# Antibody Fv variants against a bacterial putative pre-16S rRNA nuclease

Target, a putative pre-16S rRNA nuclease from bacteria: MGRALAIDYGRKRCGVAVTDPARIIASPLLTVPSGELEAFLREYIPQENVTDVIIGYPVTMNNLPSESVKYIDPFIARFRKIFPEIPLHLADERFTSQMALQTMIEGGVSKSGRRDKGMADRISASIILQSWLTGRENKNRN

Starting Fv, numbered sequentially along each chain: VH: QVQLVQSGAEVKKPGASVKVSCKASGYTFKFFAAHWVRQAPGQGLEWMGYILAVSGETKYNEKFKGKATMTSDTSASTAYMELSSLRSDDTAVYYCARSSPHSPFYMAYWGQGTTVTVSS VL: DIVMTQSPSTLSASVGDRVTITCKASQSIIIFLAWYQQKPGKAPKLLISDASTLESGVPSRFSGSGSGTEFTLTISSLQPDDFATYFCQQDFLQIATFGQGTKLEIK

Modelled complex:
């Protein structure tokens, strides 16, 4: 079974998380500048046998697209051209930043460490990925 | 094949500085954090911090803030760690390490270590 | 700060023995724990990741277990090559901390 990979796509930087090959655990991997993300994926996806990619899709609390979709939509279109055989799943990210902060607090990260936006981004990606894994398991049962 | 080759042993006097290098091969250097780990004679392992070259992100163990400075040269696929204001208790073996591609801070690949000796 | 405490500090054992080394975390680290082996004059070698996943090339006599705050490394039948120092290491939220080490000596 191939790994799943999630992206918390931002204007300047992207958080990345991956699963183990059995898709049991989602773990934060790294934070990359947004301009480096494609180069990273072109190398990582075939090297680590990634077979599903999940991207957080920002909507408002009223389910309207947020302003940041103008940065994400071009990447989605490009991804589908580069990796036509790899499913790209859009995931709701409305609360992932708050959950990432709470995860760092519960893990004992200091107040100054919680301002590490790179760490927060990749933790948000792992939350997106774990939520996708949970939702996929429930659908497969039905 | 992943390989990390460190610079040679150093003998320094107190107050000096030293810069240890770690040349990487067999992978795309900028996409994997380079970690630094210290081991004083007869002691355990101490994680010092990392640098991720693609973003310039660094993180230091609080114990080594102000003592260690981590840099990299992506074009040379080389990580550097500089120790300043050396004291005799900085005598140790310094390792560079690269994480597993699957587990971000499990150190799957290690350099051979660089012995730094600080003596009057 | 997460503190990793290993026990025992030194363990004497004979070839063929079953040995167990314990690592305790000062707070839950879920399963984010690795085990390393280090021989004198050598760099550490990663044995086990995520508490129980054996790294490629590591003999099956090594096993890891545990979650939360308490973890064990077990060697089911000790071989001469296994006399070394063993370290646990947590990686919870990308902060690495090593235990103080357990020296496994021949008896």
């Amino acid at each position: 079974m191939g790994r799943a990979l999630a992206i918390d796509y931002g204007r300047k930087r992207c958080g990345v998380a991956v699963t183990d090959p059995a898709r049991i655990i989602a773990s934060p991997l790294l934070t990359v500048p947004s301009g480096e993300l494609e180069a990273f994926l072109r190398e990582y996806i075939p090297q680590e046998n990634v077979t599903d990619v999940i991207i957080g899709y920002p909507v408002t609390m009223n389910n309207l697209p947020s302003e940041s979709v103008k940065y994400i939509d071009p990447f989605i279109a490009r991804f589908r051209k580069i990796f036509p055989e790899i499913p790209l799943h859009l995931a709701d990210e409305r609360f992932t930043s708050q959950m990432a902060l709470q995860t760092m607090i519960e893990g004992g990260v200091s107040k100054s460490g919680r301002r590490d936006k790179g760490m927060a981004d990749r933790i948000s990606a792992s939350i997106i990925l774990q939520s996708w894994l949970t939702g996929r398991e429930n659908k497969n049962r039905n | 094949q992943v390989q990390l080759v460190q610079s040679g042993a150093e003998v320094k006097k107190p107050g000096a500085s030293v810069k240890v290098s770690c040349k990487a091969s067999g992978y795309t250097f900028k996409f994997f954090a380079a970690h630094w780990v210290r081991q004083a004679p007869g002691q355990g392992l101490e994680w010092m911090g990392y640098i991720l070259a693609v973003s310039g992100e660094t993180k230091y163990n609080e114990k080594f803030k102000g003592k260690a400075t981590m840099t990299s040269d992506t074009s040379a696929s080389t990580a550097y760690m500089e120790l300043s204001s050396l004291r005799s208790d900085d005598t140790a073996v310094y390792y560079c390490a690269r994480s597993s591609p699957h587990s971000p801070f499990y150190m799957a690949y290690w350099g051979q270590g660089t012995t730094v000796t600080v003596s009057s | 700060d997460i503190v990793m405490t290993q026990s025992p500090s030194t363990l004497s054992a004979s070839v063929g023995d079953r040995v167990t080394i314990t690592c305790k975390a000062s707070q839950s680290i879920i399963i984010f724990l690795a085990w390393y082996q280090q021989k004198p004059g050598k760099a550490p070698k990663l044995l086990i990741s995520d508490a129980s996943t054996l790294e490629s090339g590591v003999p099956s006599r090594f096993s890891g277990s545990g979650s939360g705050t308490e973890f064990t490394l077990t060697i089911s039948s000790l071989q001469p090559d296994d006399f070394a120092t063993y370290f646990c290491q947590q990686d919870f939220l990308q902060i690495a901390t090593f235990g103080q080490g357990t020296k496994l000596e021949i008896k």

All structures and changes in binding described here are predictions, and none has been measured.

## Light-chain Phe32→His

Replacing light-chain Phe32 in CDR-L1 with histidine gives a design that ranks far better than the start, and His32 is carried forward. Both rings pack against Ile25 in a target loop, so the contacts do not explain the gain. A smaller, more polar ring may simply suit this site better.

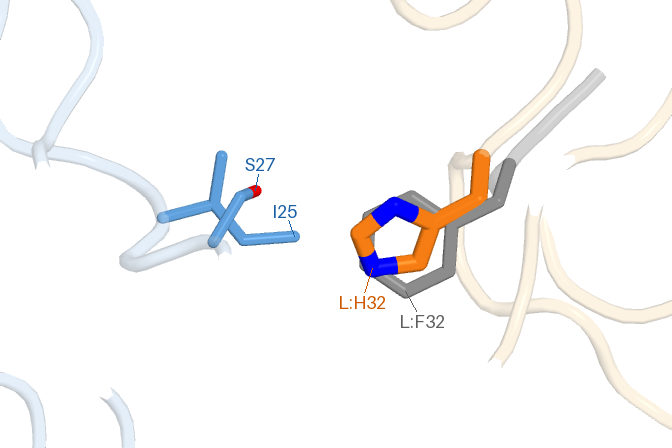
Light-chain Phe32→His beside target Ile25 and Ser27, with the old side chain in gray, the new one in orange and target residues in blue. The close-ups each come from a single predicted structure, whose polar contacts are dashed; the discussion ignores those that don't recur across predictions.

## Heavy-chain Pro101→Ser

With heavy-chain Pro101→Ser in CDR-H3, the design scores above the best design so far and takes its place. Like proline, serine makes a backbone hydrogen bond to target Tyr44 and lies against target Glu48. It also hydrogen-bonds to Glu48, which proline cannot do. Giving this helical glutamate a polar partner probably accounts for the gain.

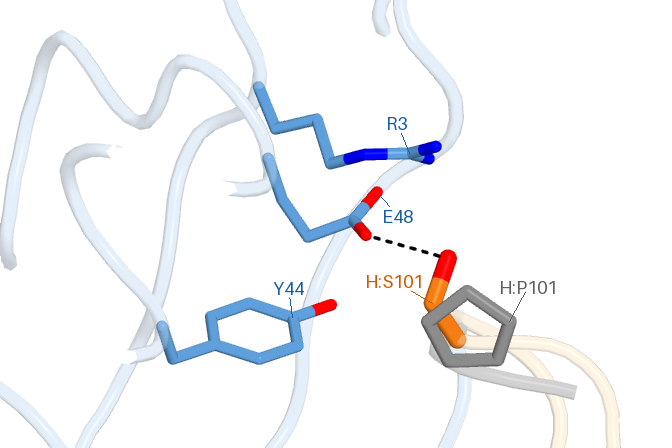
Heavy-chain Pro101→Ser with target Arg3, Tyr44 and Glu48.

## Heavy-chain Leu52→Thr and Ser101→Tyr

Heavy-chain Leu52→Thr in CDR-H2 and Ser101→Tyr in CDR-H3 together rank far worse, and neither is kept. Leucine packs against target Leu30, which the shorter threonine hardly reaches. Tyrosine retains the backbone bond to target Tyr44 but trades the hydrogen bond to target Glu48 for one to neighboring Gln47. Heavy-chain Phe31 also loses its contact with target Glu43. Either replacement, or both, could be responsible for the drop.

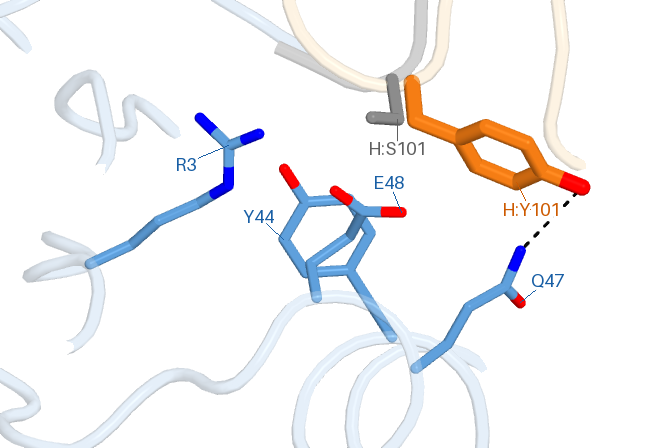
Heavy-chain Ser101→Tyr with target Arg3, Tyr44, Gln47 and Glu48.

## Light-chain His32→Trp

The modelled interaction gets weaker with light-chain His32→Trp, so histidine stays. In this comparison both side chains only graze target Ile25 and Ser27. Elsewhere, light-chain Gln27 loses its hydrogen bond to the backbone of target Gly107, and heavy-chain Phe31 no longer rests on target Glu43. The bulky indole may shift the Fv without adding useful contact.

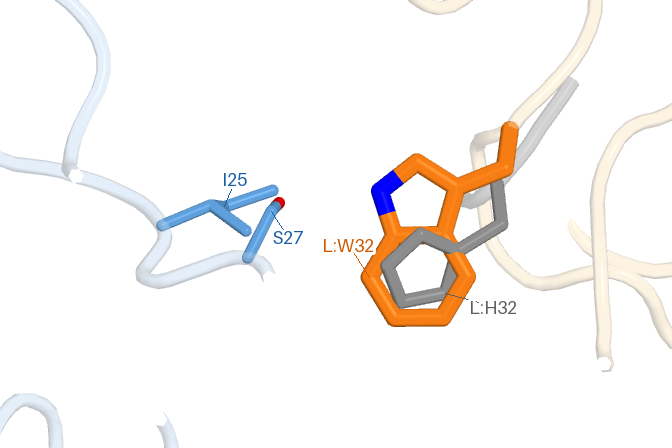
Light-chain His32→Trp with target Ile25 and Ser27.

## Heavy-chain Pro104→Ala and light-chain Ile31→Arg

A design combining heavy-chain Pro104→Ala in CDR-H3 with light-chain Ile31→Arg in CDR-L1 is superior by the score, and both replacements are carried forward. Proline packs against Pro28 and Leu29 of a target strand, whereas alanine only brushes them. Isoleucine sits against target Ile25, whereas arginine makes slight contact with target Ile24 and Ile25. The hydrogen bond from heavy-chain Tyr50 to target Arg122 disappears as well. These reduced contacts do not explain the improvement, and neither replacement can be credited alone.

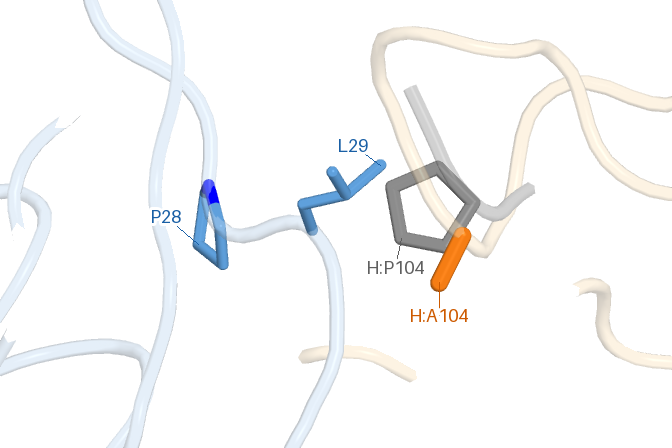
Heavy-chain Pro104→Ala with target Pro28 and Leu29.

## Heavy-chain Phe31→Arg

Heavy-chain Phe31→Arg in CDR-H1 scores far below the best design so far and is dropped. Phenylalanine covers Ala39, Phe40 and Glu43 on a target helix. Arginine still lies against the first two and forms a salt bridge with the third. The heavy-chain Tyr50 bond to target Arg122 returns, and light-chain Leu93 gains contact with target Thr103. The loss despite these additions suggests that the partly hydrophobic helix face prefers an aromatic ring to a flexible, charged chain.

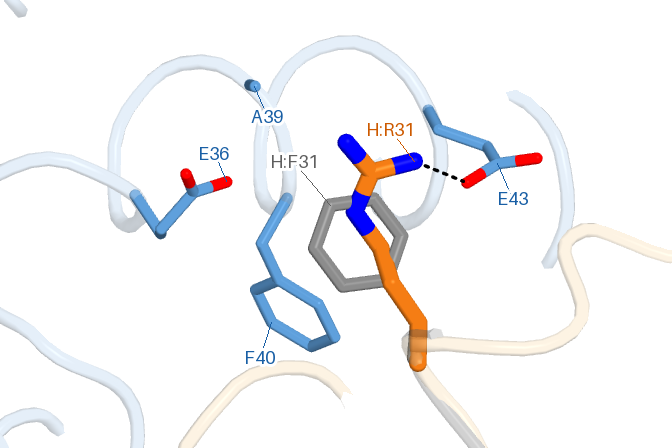
Heavy-chain Phe31→Arg with target Glu36, Ala39, Phe40 and Glu43.

## Light-chain Leu93→Lys

Light-chain Leu93→Lys in CDR-L3 makes the Fv less likely to bind, by the model, and leucine is retained. Leucine nestles against target Gly107, Val109 and Met119. Lysine keeps only the Gly107 contact, adding a hydrogen bond to its backbone, while light-chain Gln94 stops packing against target Arg122. The new bond apparently does not repay the loss of hydrophobic contact.

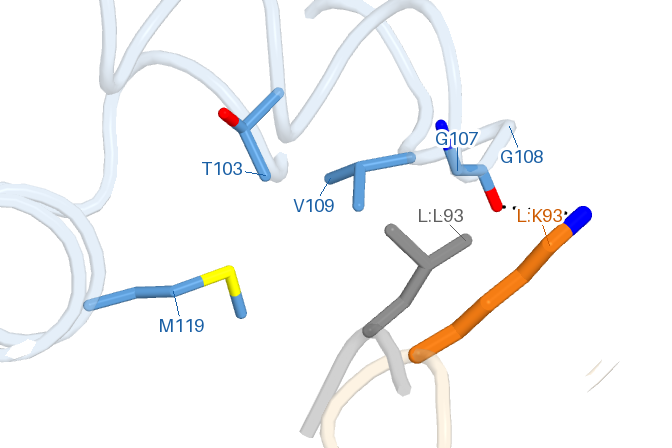
Light-chain Leu93→Lys with target Thr103, Gly107, Gly108, Val109 and Met119.

## Heavy-chain Thr58→Ile and light-chain Gln94→Met

The design with heavy-chain Thr58→Ile in CDR-H2 and light-chain Gln94→Met in CDR-L3 ranks worse and is set aside. Neither residue at heavy-chain position 58 contacts the target consistently. Methionine preserves glutamine's packing against target Pro28, Met119 and Arg122, but loses the hydrogen bonds to Arg122 and the Met119 backbone. Heavy-chain Leu52 also comes away from target Leu30, although heavy-chain Tyr50 and light-chain Leu93 gain contacts with target Arg122 and Thr103, respectively. Removing the amide is a plausible cause, but the pair does not isolate it.

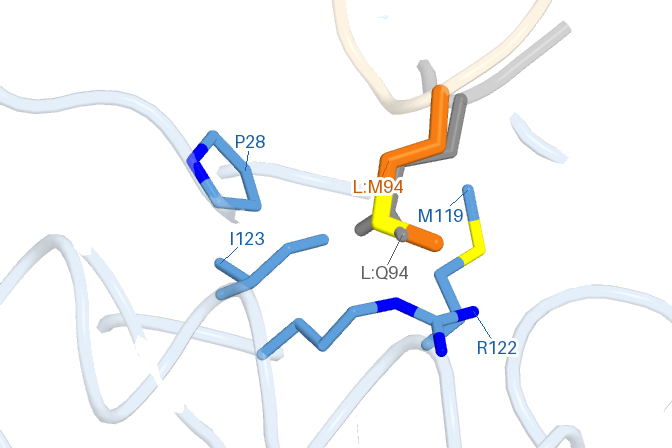
Light-chain Gln94→Met with target Pro28, Met119, Arg122 and Ile123.

## Heavy-chain Phe31→Val and light-chain Gln27→Asn

Pairing heavy-chain Phe31→Val with light-chain Gln27→Asn in CDR-L1 is far inferior by the score, and both are discarded. Beforehand, phenylalanine covers target Ala39, Phe40 and Glu43, while glutamine merely skims target Glu106 and Gly107. The altered Fv cannot be placed reliably on the target, so its contacts are unknown. Losing the aromatic ring is the likelier cause, consistent with the arginine result at that position, though the light-chain replacement may contribute.

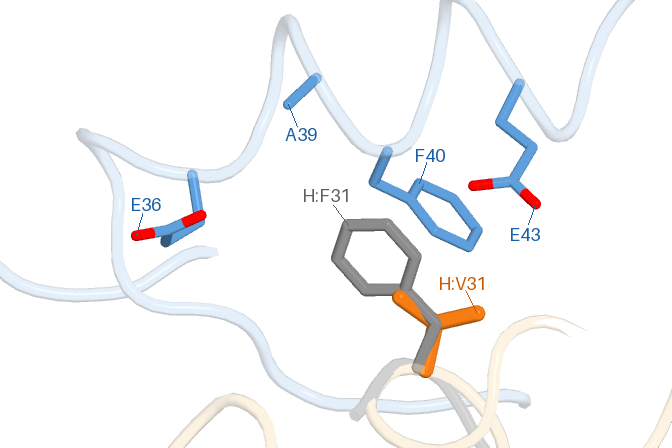
Heavy-chain Phe31→Val with target Glu36, Ala39, Phe40 and Glu43.

## Heavy-chain Ser55→Thr

Heavy-chain Ser55→Thr in CDR-H2 scores below the best design so far, and serine remains. Serine rests on Pro33 in a target strand, and threonine reaches both it and the adjacent Val32. Heavy-chain Tyr50 regains its bond to target Arg122, but heavy-chain Leu52 loses its packing against target Leu30. The extra methyl group may nudge the loop away from a more valuable hydrophobic contact.

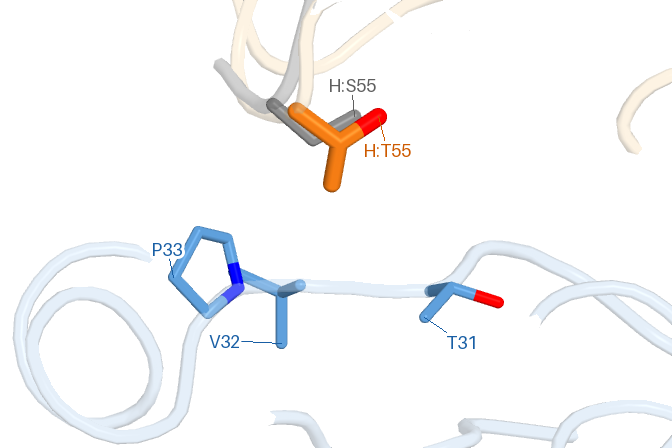
Heavy-chain Ser55→Thr with target Thr31, Val32 and Pro33.

## Light-chain Asp50→Pro

With light-chain Asp50→Pro in CDR-L2, the design ranks about the same, and the replacement is not adopted. Aspartate and proline both lie against target Ile25. Their similar standing suggests that this contact does not depend on a negative charge.

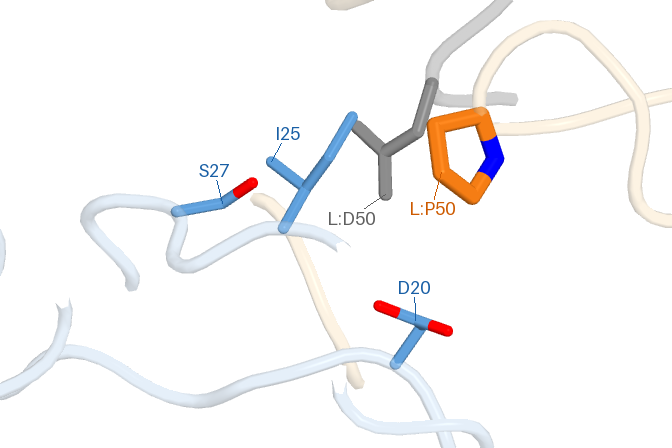
Light-chain Asp50→Pro with target Asp20, Ile25 and Ser27.

## Light-chain His32→Trp beside Arg31

Light-chain His32→Trp, now in a design carrying light-chain Arg31 and heavy-chain Ala104, again weakens the modelled interaction and is not kept. Histidine lightly touches target Ile25, Ala26 and Ser27. Tryptophan packs against target Ile25, Ser27 and Pro28 and hydrogen-bonds to Ser27 and the Ala26 backbone, while light-chain Leu93 picks up target Met104. These richer contacts do not explain the decline. Histidine outranks both phenylalanine and tryptophan here, which points to a preference for a compact, polar ring.

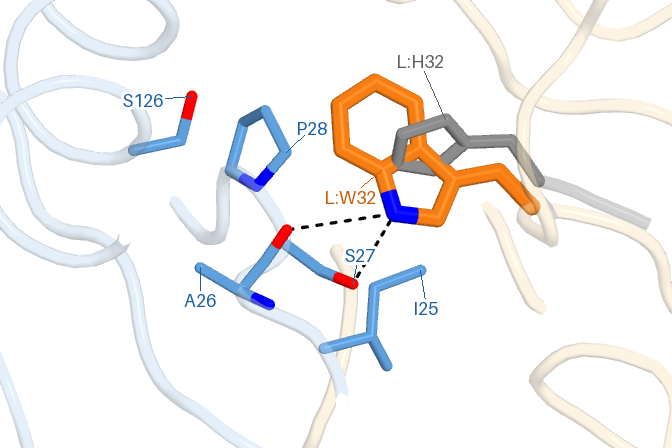
Light-chain His32→Trp with target Ile25, Ala26, Ser27, Pro28 and Ser126.

## Heavy-chain Thr28→Arg and His102→Met

Heavy-chain Thr28→Arg in CDR-H1 and His102→Met in CDR-H3 leave the Fv far less likely to bind, by the model, and neither is carried forward. Arginine exchanges threonine's hydrogen bond to target Glu43 for a salt bridge. Methionine gives up histidine's packing against target Arg3 and scarcely reaches target Leu29. Elsewhere, heavy-chain Tyr50 bonds to target Arg122, and light-chain Leu93 adds contacts with target Thr103 and Ile123. The lost Arg3 contact may matter, but the effects of the two replacements cannot be separated.

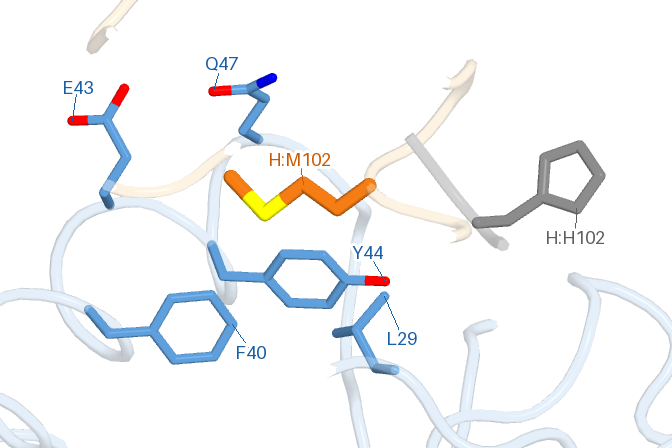
Heavy-chain His102→Met, with the old binder laid onto the new pose, near target Leu29, Phe40, Glu43, Tyr44 and Gln47.

## Heavy-chain Ser103→Trp

The design with heavy-chain Ser103→Trp in CDR-H3 ranks far worse and is set aside. Serine makes only glancing contact with target Ser27, Pro28 and Leu29, whereas tryptophan packs against Ser27. Other contacts appear, including a hydrogen bond from light-chain Gln94 to the backbone of target Pro28, but heavy-chain Val54 loses contact with target Val32. So large a ring may fit beside this strand only by shifting the Fv.

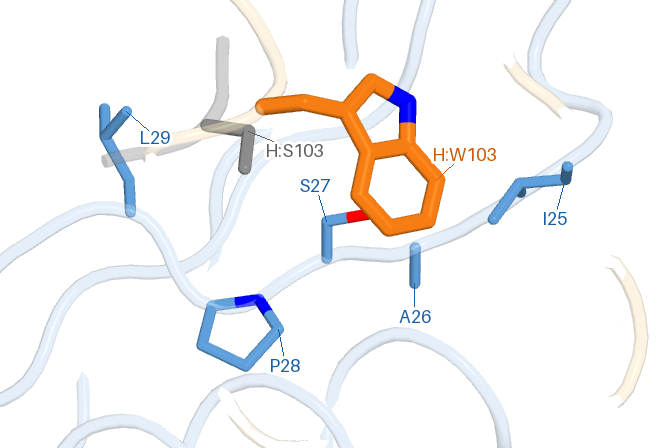
Heavy-chain Ser103→Trp with target Ile25, Ala26, Ser27, Pro28 and Leu29.

## The combined replacements

The best design overall carries heavy-chain Pro101→Ser and Pro104→Ala with light-chain Ile31→Arg and Phe32→His. It ranks far better than the start, and its interface is predicted with confidence.

Final Fv: VH: QVQLVQSGAEVKKPGASVKVSCKASGYTFKFFAAHWVRQAPGQGLEWMGYILAVSGETKYNEKFKGKATMTSDTSASTAYMELSSLRSDDTAVYYCARSSSHSAFYMAYWGQGTTVTVSS VL: DIVMTQSPSTLSASVGDRVTITCKASQSIIRHLAWYQQKPGKAPKLLISDASTLESGVPSRFSGSGSGTEFTLTISSLQPDDFATYFCQQDFLQIATFGQGTKLEIK

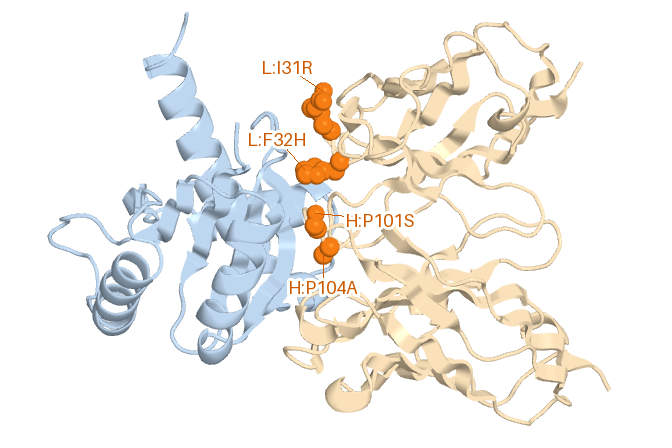
The whole final complex, with the target in pale blue, the binder in pale orange and side chains that differ from the start as orange spheres.

## What the predictions favor

Along the target helix from Glu36 to Glu48, the predictions favor an aromatic ring at heavy-chain position 31 and a small hydrogen-bond donor at heavy-chain 101. Heavy-chain Thr28 and Lys30 supply polar partners for target Glu43 and Glu36, and heavy-chain His102 rests on target Arg3.

Along target Ile25 to Pro33, they favor histidine at light-chain 32 and small serines at heavy-chain 55 and 103, with heavy-chain Leu52 and Val54 providing hydrophobic contact. Heavy-chain Ala104 and light-chain Arg31 are supported only as a pair, and light-chain 50 accepts aspartate or proline.

Around target Gly107 to Arg122, they favor a hydrophobic side chain at light-chain 93 and probably a hydrogen-bonding amide at light-chain 94. Heavy-chain Glu57 and Lys59, though never varied, form salt bridges with target Arg122 and Asp116.

The predictions disfavor tryptophan at light-chain 32 or heavy-chain 103, threonine at heavy-chain 55, and positive charge at heavy-chain 31 or light-chain 93. An added hydrogen bond or salt bridge is a poor guide to rank on this target, especially when it costs existing packing.